# Designing a minibinder against a Ty3-I Gag-Pol polyprotein

The target is a sequence from the transposon Ty3-I Gag-Pol polyprotein of the spider Nephila pilipes, possibly a single domain of it.

Target sequence: MAREQLKDSQLQDILAGSCPTSLVLQPLPVGQPPITLHCDVSMDRIRPFVPKMFRREIFNNLHALSHPGVRASLKMVAERYVWPSVRQDVVLWARTCLQCQRAKVSRHTRSEIGKSNRI

The starting design is a 66-residue minibinder: QPFSNRRAREELRRRFRDFAREFKRYVRRRRGGASAREYSERQLQLLMLWAEAADISREEVMRYLA

The two are predicted to dock like this:
Amino acid sequence: MAREQLKDSQLQDILAGSCPTSLVLQPLPVGQPPITLHCDVSMDRIRPFVPKMFRREIFNNLHALSHPGVRASLKMVAERYVWPSVRQDVVLWARTCLQCQRAKVSRHTRSEIGKSNRI
Amino acid sequence: QPFSNRRAREELRRRFRDFAREFKRYVRRRRGGASAREYSERQLQLLMLWAEAADISREEVMRYLA
Repeated sequence: MAREQLKDSQLQDILAGSCPTSLVLQPLPVGQPPITLHCDVSMDRIRPFVPKMFRREIFNNLHALSHPGVRASLKMVAERYVWPSVRQDVVLWARTCLQCQRAKVSRHTRSEIGKSNRI
Repeated sequence: QPFSNRRAREELRRRFRDFAREFKRYVRRRRGGASAREYSERQLQLLMLWAEAADISREEVMRYLA
């Protein structure tokens, strides 16, 4: 994660002051030899900034644990990780999860299969 | 509110342990309630991304999941 932060253009723009954000980033040395990991400390907790390349995979792996609803998915991701668009990304990805959509259809709360195409 | 480097690392390690406990409980529950110690590479990758942030080795992670 720390090495990919160095390559992430959004993080570099935030650090340069080119991109307004509510994040309060603090550098943390990690590993041996040490490399800088930027973490958000804005809410009396520490969360690593996630480079763009890991964001979807983090969502997929956390969401797959229990396939929670949109709000619960956001809670799971946002309590552990931070990036500027985390809310929008998680809301979109949870709403479009095919496994969750299949589970809704199999509950039989709707009429015949032909009608499910309208949802 | 800034953290000292030591406090930040200690907090990340504490949060990793809490996360790994929840993860282990979920994986075991999903496999029919029986204890399951086999994790997919994607599941391990999730933990390893966090463990890297907390400066935790793969061996330490695997011991914790045992």

The target site combines a strand-and-loop region, including Gln26, Leu28, Pro29 and Ile46, with a helical face bearing Phe54, Glu57, Asn61, Leu62, Leu65 and Arg80. The binder meets it with its N-terminal loop and two helices. All structures here are computed, so every binding effect is a prediction rather than a measurement. Each variant is compared with the working design, the best one so far.

## p.Arg15Lys/p.Glu22Ala

Applied to this binder, p.Arg15Lys/p.Glu22Ala yields much looser predicted binding. In the first helix, Arg15 hydrogen-bonds to the backbone of target Glu79, and Glu22 forms a salt bridge with target Arg80. The variant cannot be placed reliably, but alanine cannot make that bridge, which may outweigh relieving the repulsion from nearby target Glu79.

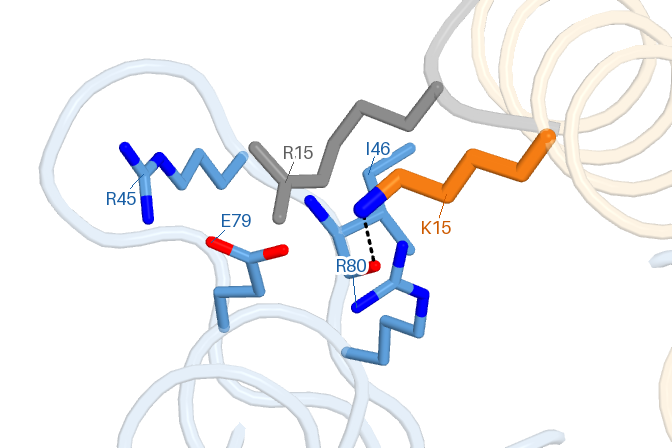
The p.Arg15Lys mutation near target Arg45, Ile46, Glu79 and Arg80, with the old side chain gray, the new one orange and target residues blue. These views use one predicted model apiece and draw its polar contacts as dashes; a bond that most other predictions lack is treated as absent in the text.

## p.Leu49Tyr/p.Glu52Ser

The p.Leu49Tyr/p.Glu52Ser variant is one to drop, with far weaker predicted binding. In the second helix, Leu49 rests against target Phe54, while Glu52 touches target Met1 and hydrogen-bonds to its backbone. No dependable complex emerges. Tyrosine may be too bulky, or serine too short.

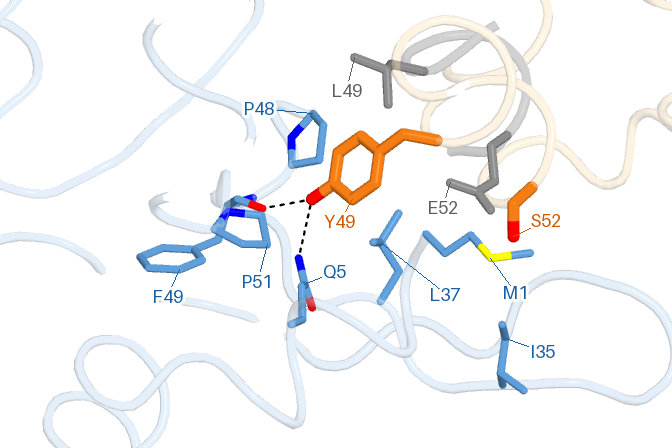
The p.Leu49Tyr/p.Glu52Ser mutations near target Met1, Leu37 and Pro48.

## p.Arg9Trp/p.Arg42Ser

For p.Arg9Trp/p.Arg42Ser, the predicted outcome is a loss of affinity. Arg9 donates a hydrogen bond to the backbone of target Pro29, and Arg42 bonds to target Asn61 through its own backbone. The new arrangement is uncertain. Serine could retain a backbone bond, whereas a rigid tryptophan may struggle to reproduce the reach of Arg9.

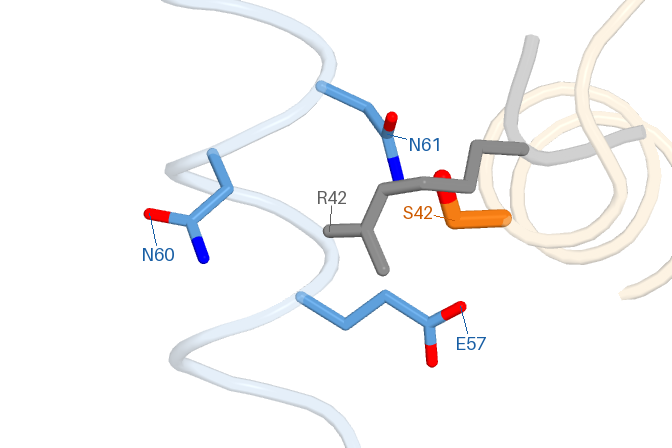
The p.Arg42Ser mutation beside target Glu57, Asn60 and Asn61.

## p.Gln1Arg/p.Ser4Ala

With p.Gln1Arg/p.Ser4Ala installed, the binder is expected to be far inferior. Both original residues lie in the N-terminal loop and only graze target Gln26. The variant has no trustworthy placement, and such faint contacts do not explain the loss.

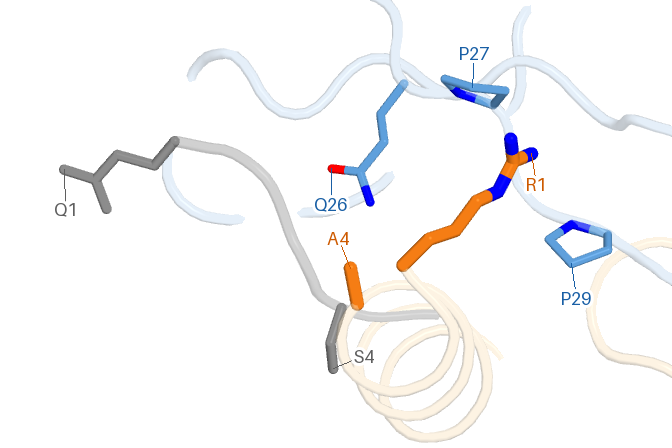
The p.Gln1Arg/p.Ser4Ala mutations, overlaid on the earlier design's pose, near target Gln26, Pro27 and Pro29.

## p.Asn5Phe/p.Arg30Glu

Predicted affinity for p.Asn5Phe/p.Arg30Glu stays about the same. Asn5 lies against target Pro29, while its phenylalanine replacement leans on target Leu28. Binder position 30 makes no lasting contact with either charge. Losses elsewhere, including the backbone bond from binder Phe3 to target Gln26, may offset any benefit from the ring. The starting design remains the working design.

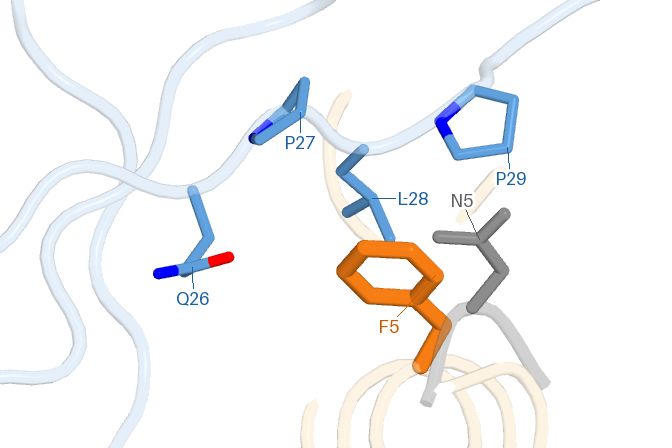
The p.Asn5Phe mutation beside target Gln26, Pro27, Leu28 and Pro29.

## p.Leu12Met/p.Glu22Tyr/p.Arg42Trp

Together, p.Leu12Met/p.Glu22Tyr/p.Arg42Trp yield a much looser binder in the prediction. Leu12 sits against target Ile46, Glu22 pairs with target Arg80, and the Arg42 backbone bonds to target Asn61. The model settles on no convincing complex. Losing the acid at 22 is again a suspect, though either accompanying mutation could contribute.

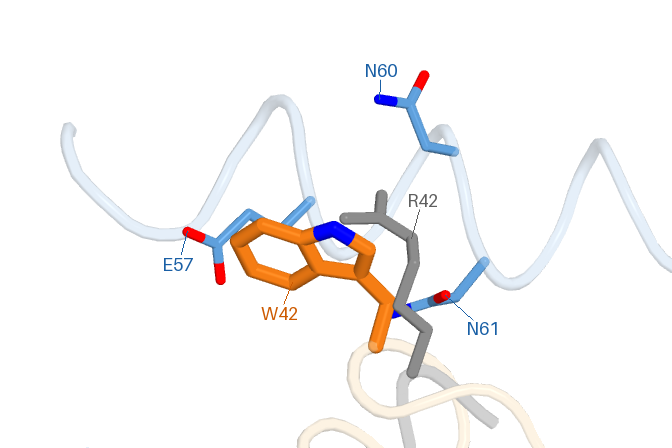
The p.Arg42Trp mutation beside target Glu57, Asn60 and Asn61.

## p.Arg15Leu/p.Tyr26Val/p.Leu46Ser

The p.Arg15Leu/p.Tyr26Val/p.Leu46Ser variant is set aside, with weaker predicted binding. It replaces the arginine bonded to target Glu79, the tyrosine bonded to the backbone of target Ala64, Leu65 and Ser66, and the leucine covering target Asn61 and Leu62. Its own contacts are uncertain, but all three side chains shrink, plausibly leaving too little surface to hold the target.

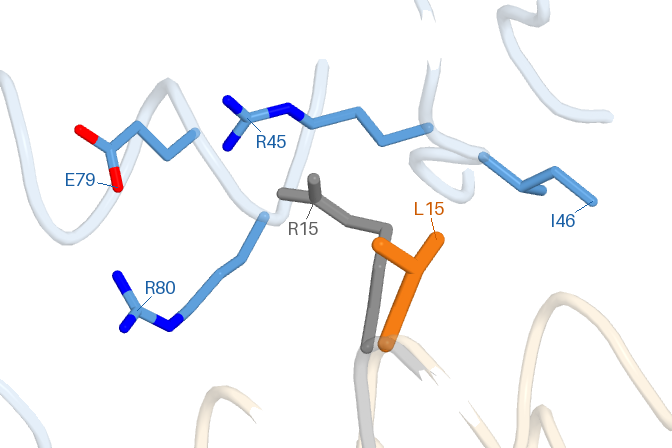
The p.Arg15Leu mutation near target Arg45, Ile46, Glu79 and Arg80.

## p.Pro2Val/p.Glu22Arg

For p.Pro2Val/p.Glu22Arg, the prediction is a large loss of affinity. Pro2 only brushes target Gln26 and Val41, whereas the charge reversal at 22 would set an arginine against target Arg80. No reliable structure confirms that repulsion, but this is the third Glu22 replacement to accompany a steep fall.

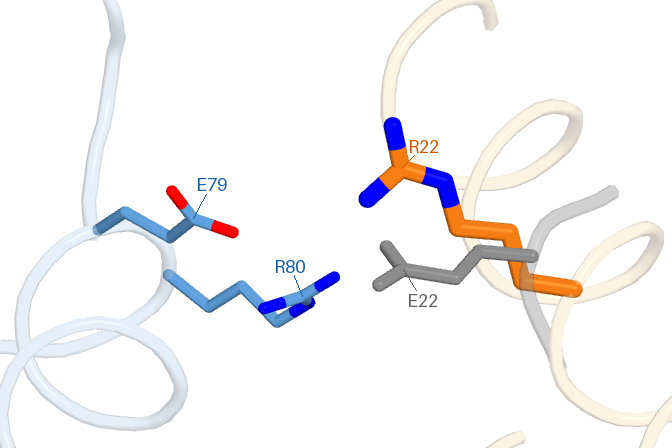
The p.Glu22Arg mutation near target Glu79 and Arg80.

## p.Phe3Tyr/p.Leu46Thr

With p.Phe3Tyr/p.Leu46Thr installed, the binder is predicted to be far superior. Tyr3 keeps the backbone bond to target Gln26 and the contact with Val41, and trades target Arg45 for Ile46. Where binder Leu46 simply lay against target Asn61 and Leu62, Thr46 hydrogen-bonds to Asn61, nestles among target Ile58, Leu62 and Tyr81, and bonds to Tyr81 through its backbone.

Threonine may suit this partly polar patch because it offers both a hydroxyl and the methyl group that serine lacks. The two mutations cannot be credited separately, and both enter the working design.

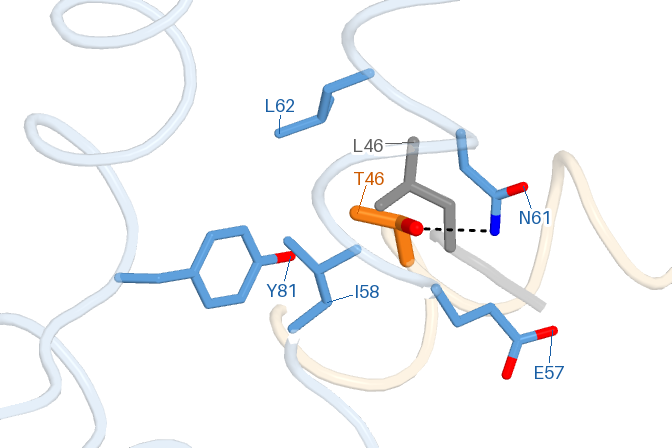
The p.Leu46Thr mutation among target Glu57, Ile58, Asn61, Leu62 and Tyr81.

## p.Asn5Pro/p.Arg42Ala/p.Gln45Lys

Predicted affinity for p.Asn5Pro/p.Arg42Ala/p.Gln45Lys goes down. Pro5 keeps target Pro29 but loses Leu28, which Asn5 also touches in the working design. Ala42 gives up a salt bridge to target Glu57, while Lys45 makes one in place of glutamine's hydrogen bond. Binder Arg30 also loses its bond to the backbone of target Leu65. The relocated bridge apparently does not compensate.

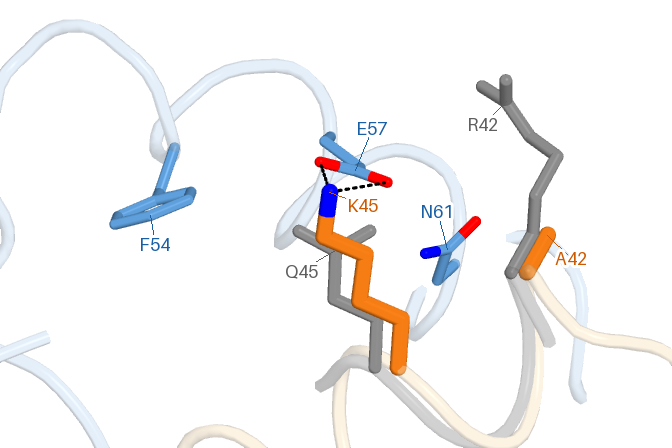
The p.Arg42Ala/p.Gln45Lys mutations near target Phe54, Glu57 and Asn61.

## p.Pro2Leu/p.Arg15Gln/p.Leu49Met

Applied to the working design, p.Pro2Leu/p.Arg15Gln/p.Leu49Met yields tighter predicted binding. Leu2, like proline, only skims target Gln26. Gln15 retains the contact Arg15 now has with target Arg45 and adds a hydrogen bond to the backbone of target Ile46. Met49 keeps target Phe54 and Ile58, exchanging Met1 for Glu57.

A neutral amide may sit more comfortably beside an arginine while still bonding, and flexible methionine may fit where tyrosine would not. All three mutations carry forward, although binder Arg9 loses its bond to target Pro29.

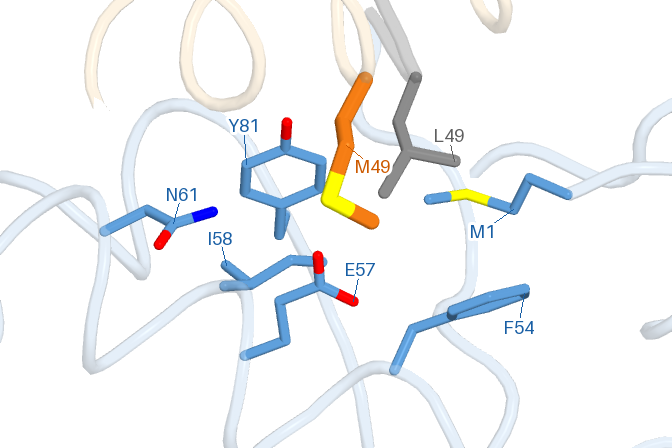
The p.Leu49Met mutation near target Met1, Phe54, Glu57 and Ile58.

## p.Ala8Leu/p.Ala53Asn

The p.Ala8Leu/p.Ala53Asn variant is a keeper, predicted to bind better. Ala8 touches only target Leu28, but leucine also reaches target Gln26 and Ile46. Ala53 touches only target Pro48, and asparagine adds target Met1 and Leu37. The Arg9 bond to target Pro29 returns. Both larger side chains seem to fill space that alanine leaves empty, and both join the working design.

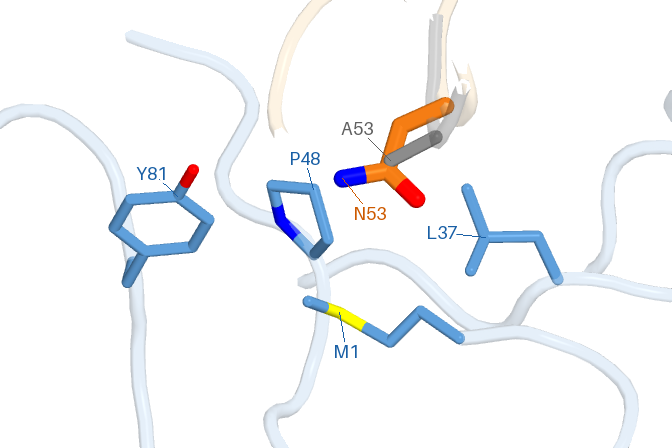
The p.Ala53Asn mutation among target Met1, Leu37, Pro48 and Tyr81.

## p.Asn5Pro/p.Phe19Leu/p.Gln45Lys

For p.Asn5Pro/p.Phe19Leu/p.Gln45Lys, the computed outcome is a large loss of affinity. Pro5 largely withdraws from target Leu28. Phe19 sits firmly against target Leu62 and Arg80, which leucine scarcely reaches. Lys45 bridges to target Glu57, which Gln45 now only grazes. The fall is steeper than in the earlier variant with Pro5 and Lys45, suggesting that the ring at 19 matters, though the backgrounds differ.

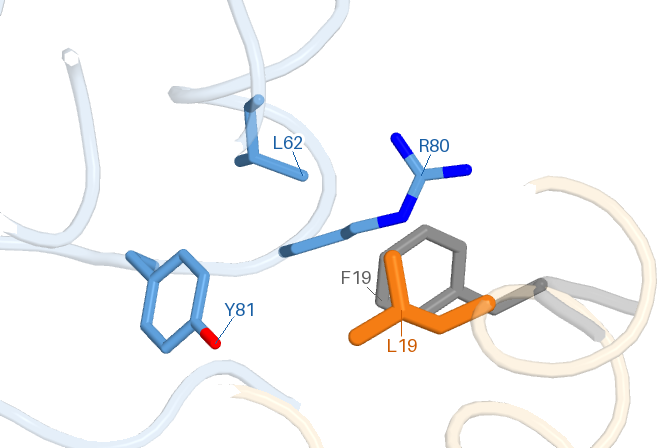
The p.Phe19Leu mutation beside target Leu62, Arg80 and Tyr81.

## p.Arg42Ser/p.Gln45Arg

With p.Arg42Ser/p.Gln45Arg installed, the binder is expected to be inferior. Ser42 hydrogen-bonds to target Asn61, which Arg42 merely lies against, and Arg45 gains a salt bridge to target Glu57. Meanwhile, binder Thr46 loses its present bond to the Asn61 backbone. These contacts do not readily explain the loss, but a positive charge at 45 again accompanies one.

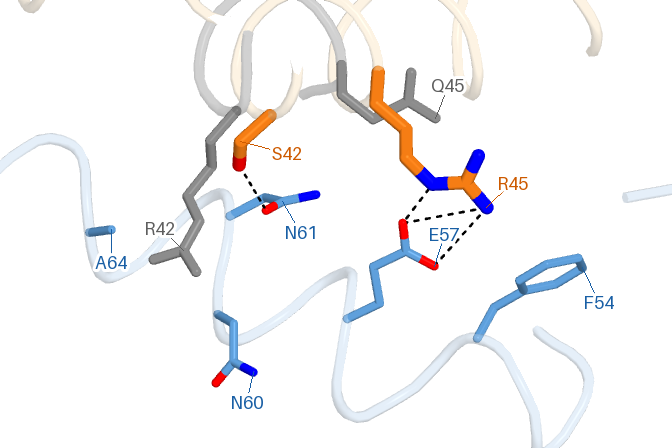
The p.Arg42Ser/p.Gln45Arg mutations near target Phe54, Glu57, Asn60 and Asn61.

## p.Arg42Ala/p.Gln43Glu

Predicted affinity for p.Arg42Ala/p.Gln43Glu holds about level. Arg42 touches target Asn61 and Gln43 brushes target Leu65, while neither replacement keeps a consistent contact. Both side chains therefore look dispensable. Binder Thr46 also loses its Asn61 backbone bond and its contact with target Leu62, at no evident cost. The working design stands.

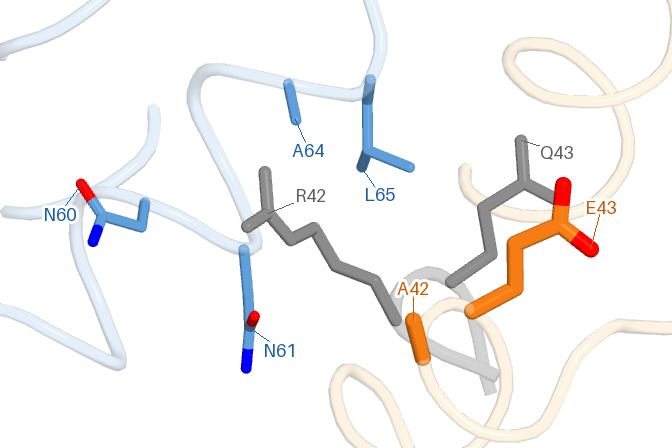
The p.Arg42Ala/p.Gln43Glu mutations near target Asn60, Asn61, Ala64 and Leu65.

## p.Asp18Glu/p.Arg42Ala

The p.Asp18Glu/p.Arg42Ala mutations yield a binder predicted to be roughly equivalent to the working design, and are not retained. Glu18 reaches a salt bridge with target Arg45 that the shorter aspartate misses, while Ala42 nearly lets go of target Asn61. Binder Gln15 loses its packing against target Ile46, and Thr46 its Asn61 backbone bond. Gains and losses may cancel.

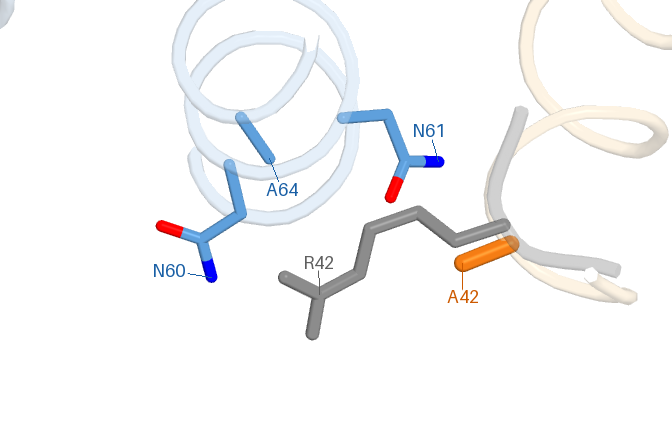
The p.Arg42Ala mutation near target Asn60, Asn61 and Ala64.

## The final design

The best design carries p.Pro2Leu/p.Phe3Tyr/p.Ala8Leu/p.Arg15Gln/p.Leu46Thr/p.Leu49Met/p.Ala53Asn. It is predicted to bind far better than the start, with a confidently modelled interface.

Final sequence: QLYSNRRLREELRRQFRDFAREFKRYVRRRRGGASAREYSERQLQTLMMWAENADISREEVMRYLA

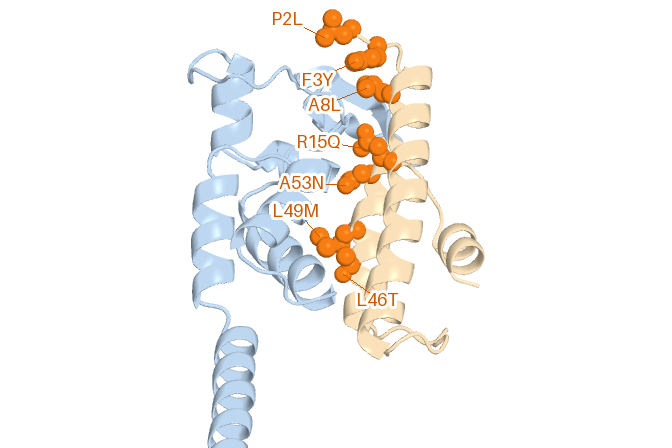
The whole final complex, with the target pale blue, the binder pale orange and side chains that differ from the start as orange spheres.

## What this target wants from a binder

Along the target's strands and loops, the predictions favor backbone bonds to Gln26, an aromatic residue at binder position 3, and leucines at binder 8 and 12 against target Ile46. Binder Arg9 and Gln15 supply hydrogen bonds to the target backbone.

On the helical face, they favor an acid at binder 22 opposite target Arg80, and aromatic rings at binder 19, 23, 26 and 50 covering target Leu62, Leu65, Arg80 and Tyr81. Those at 23 and 50 are never varied, so their case rests on contacts alone. The second helix does best with a compact, partly polar threonine at 46, a flexible methionine at 49 against target Phe54, and an asparagine at 53 reaching target Leu37. Binder position 42 tolerates alanine.

The predictions argue against replacing binder Glu22, shrinking Phe19, or putting proline at 5 or a positive charge at 45, although each of these appears only alongside other mutations. Overall, closer packing and well-placed neutral hydrogen bonds accompany the predicted gains, while added salt bridges do not.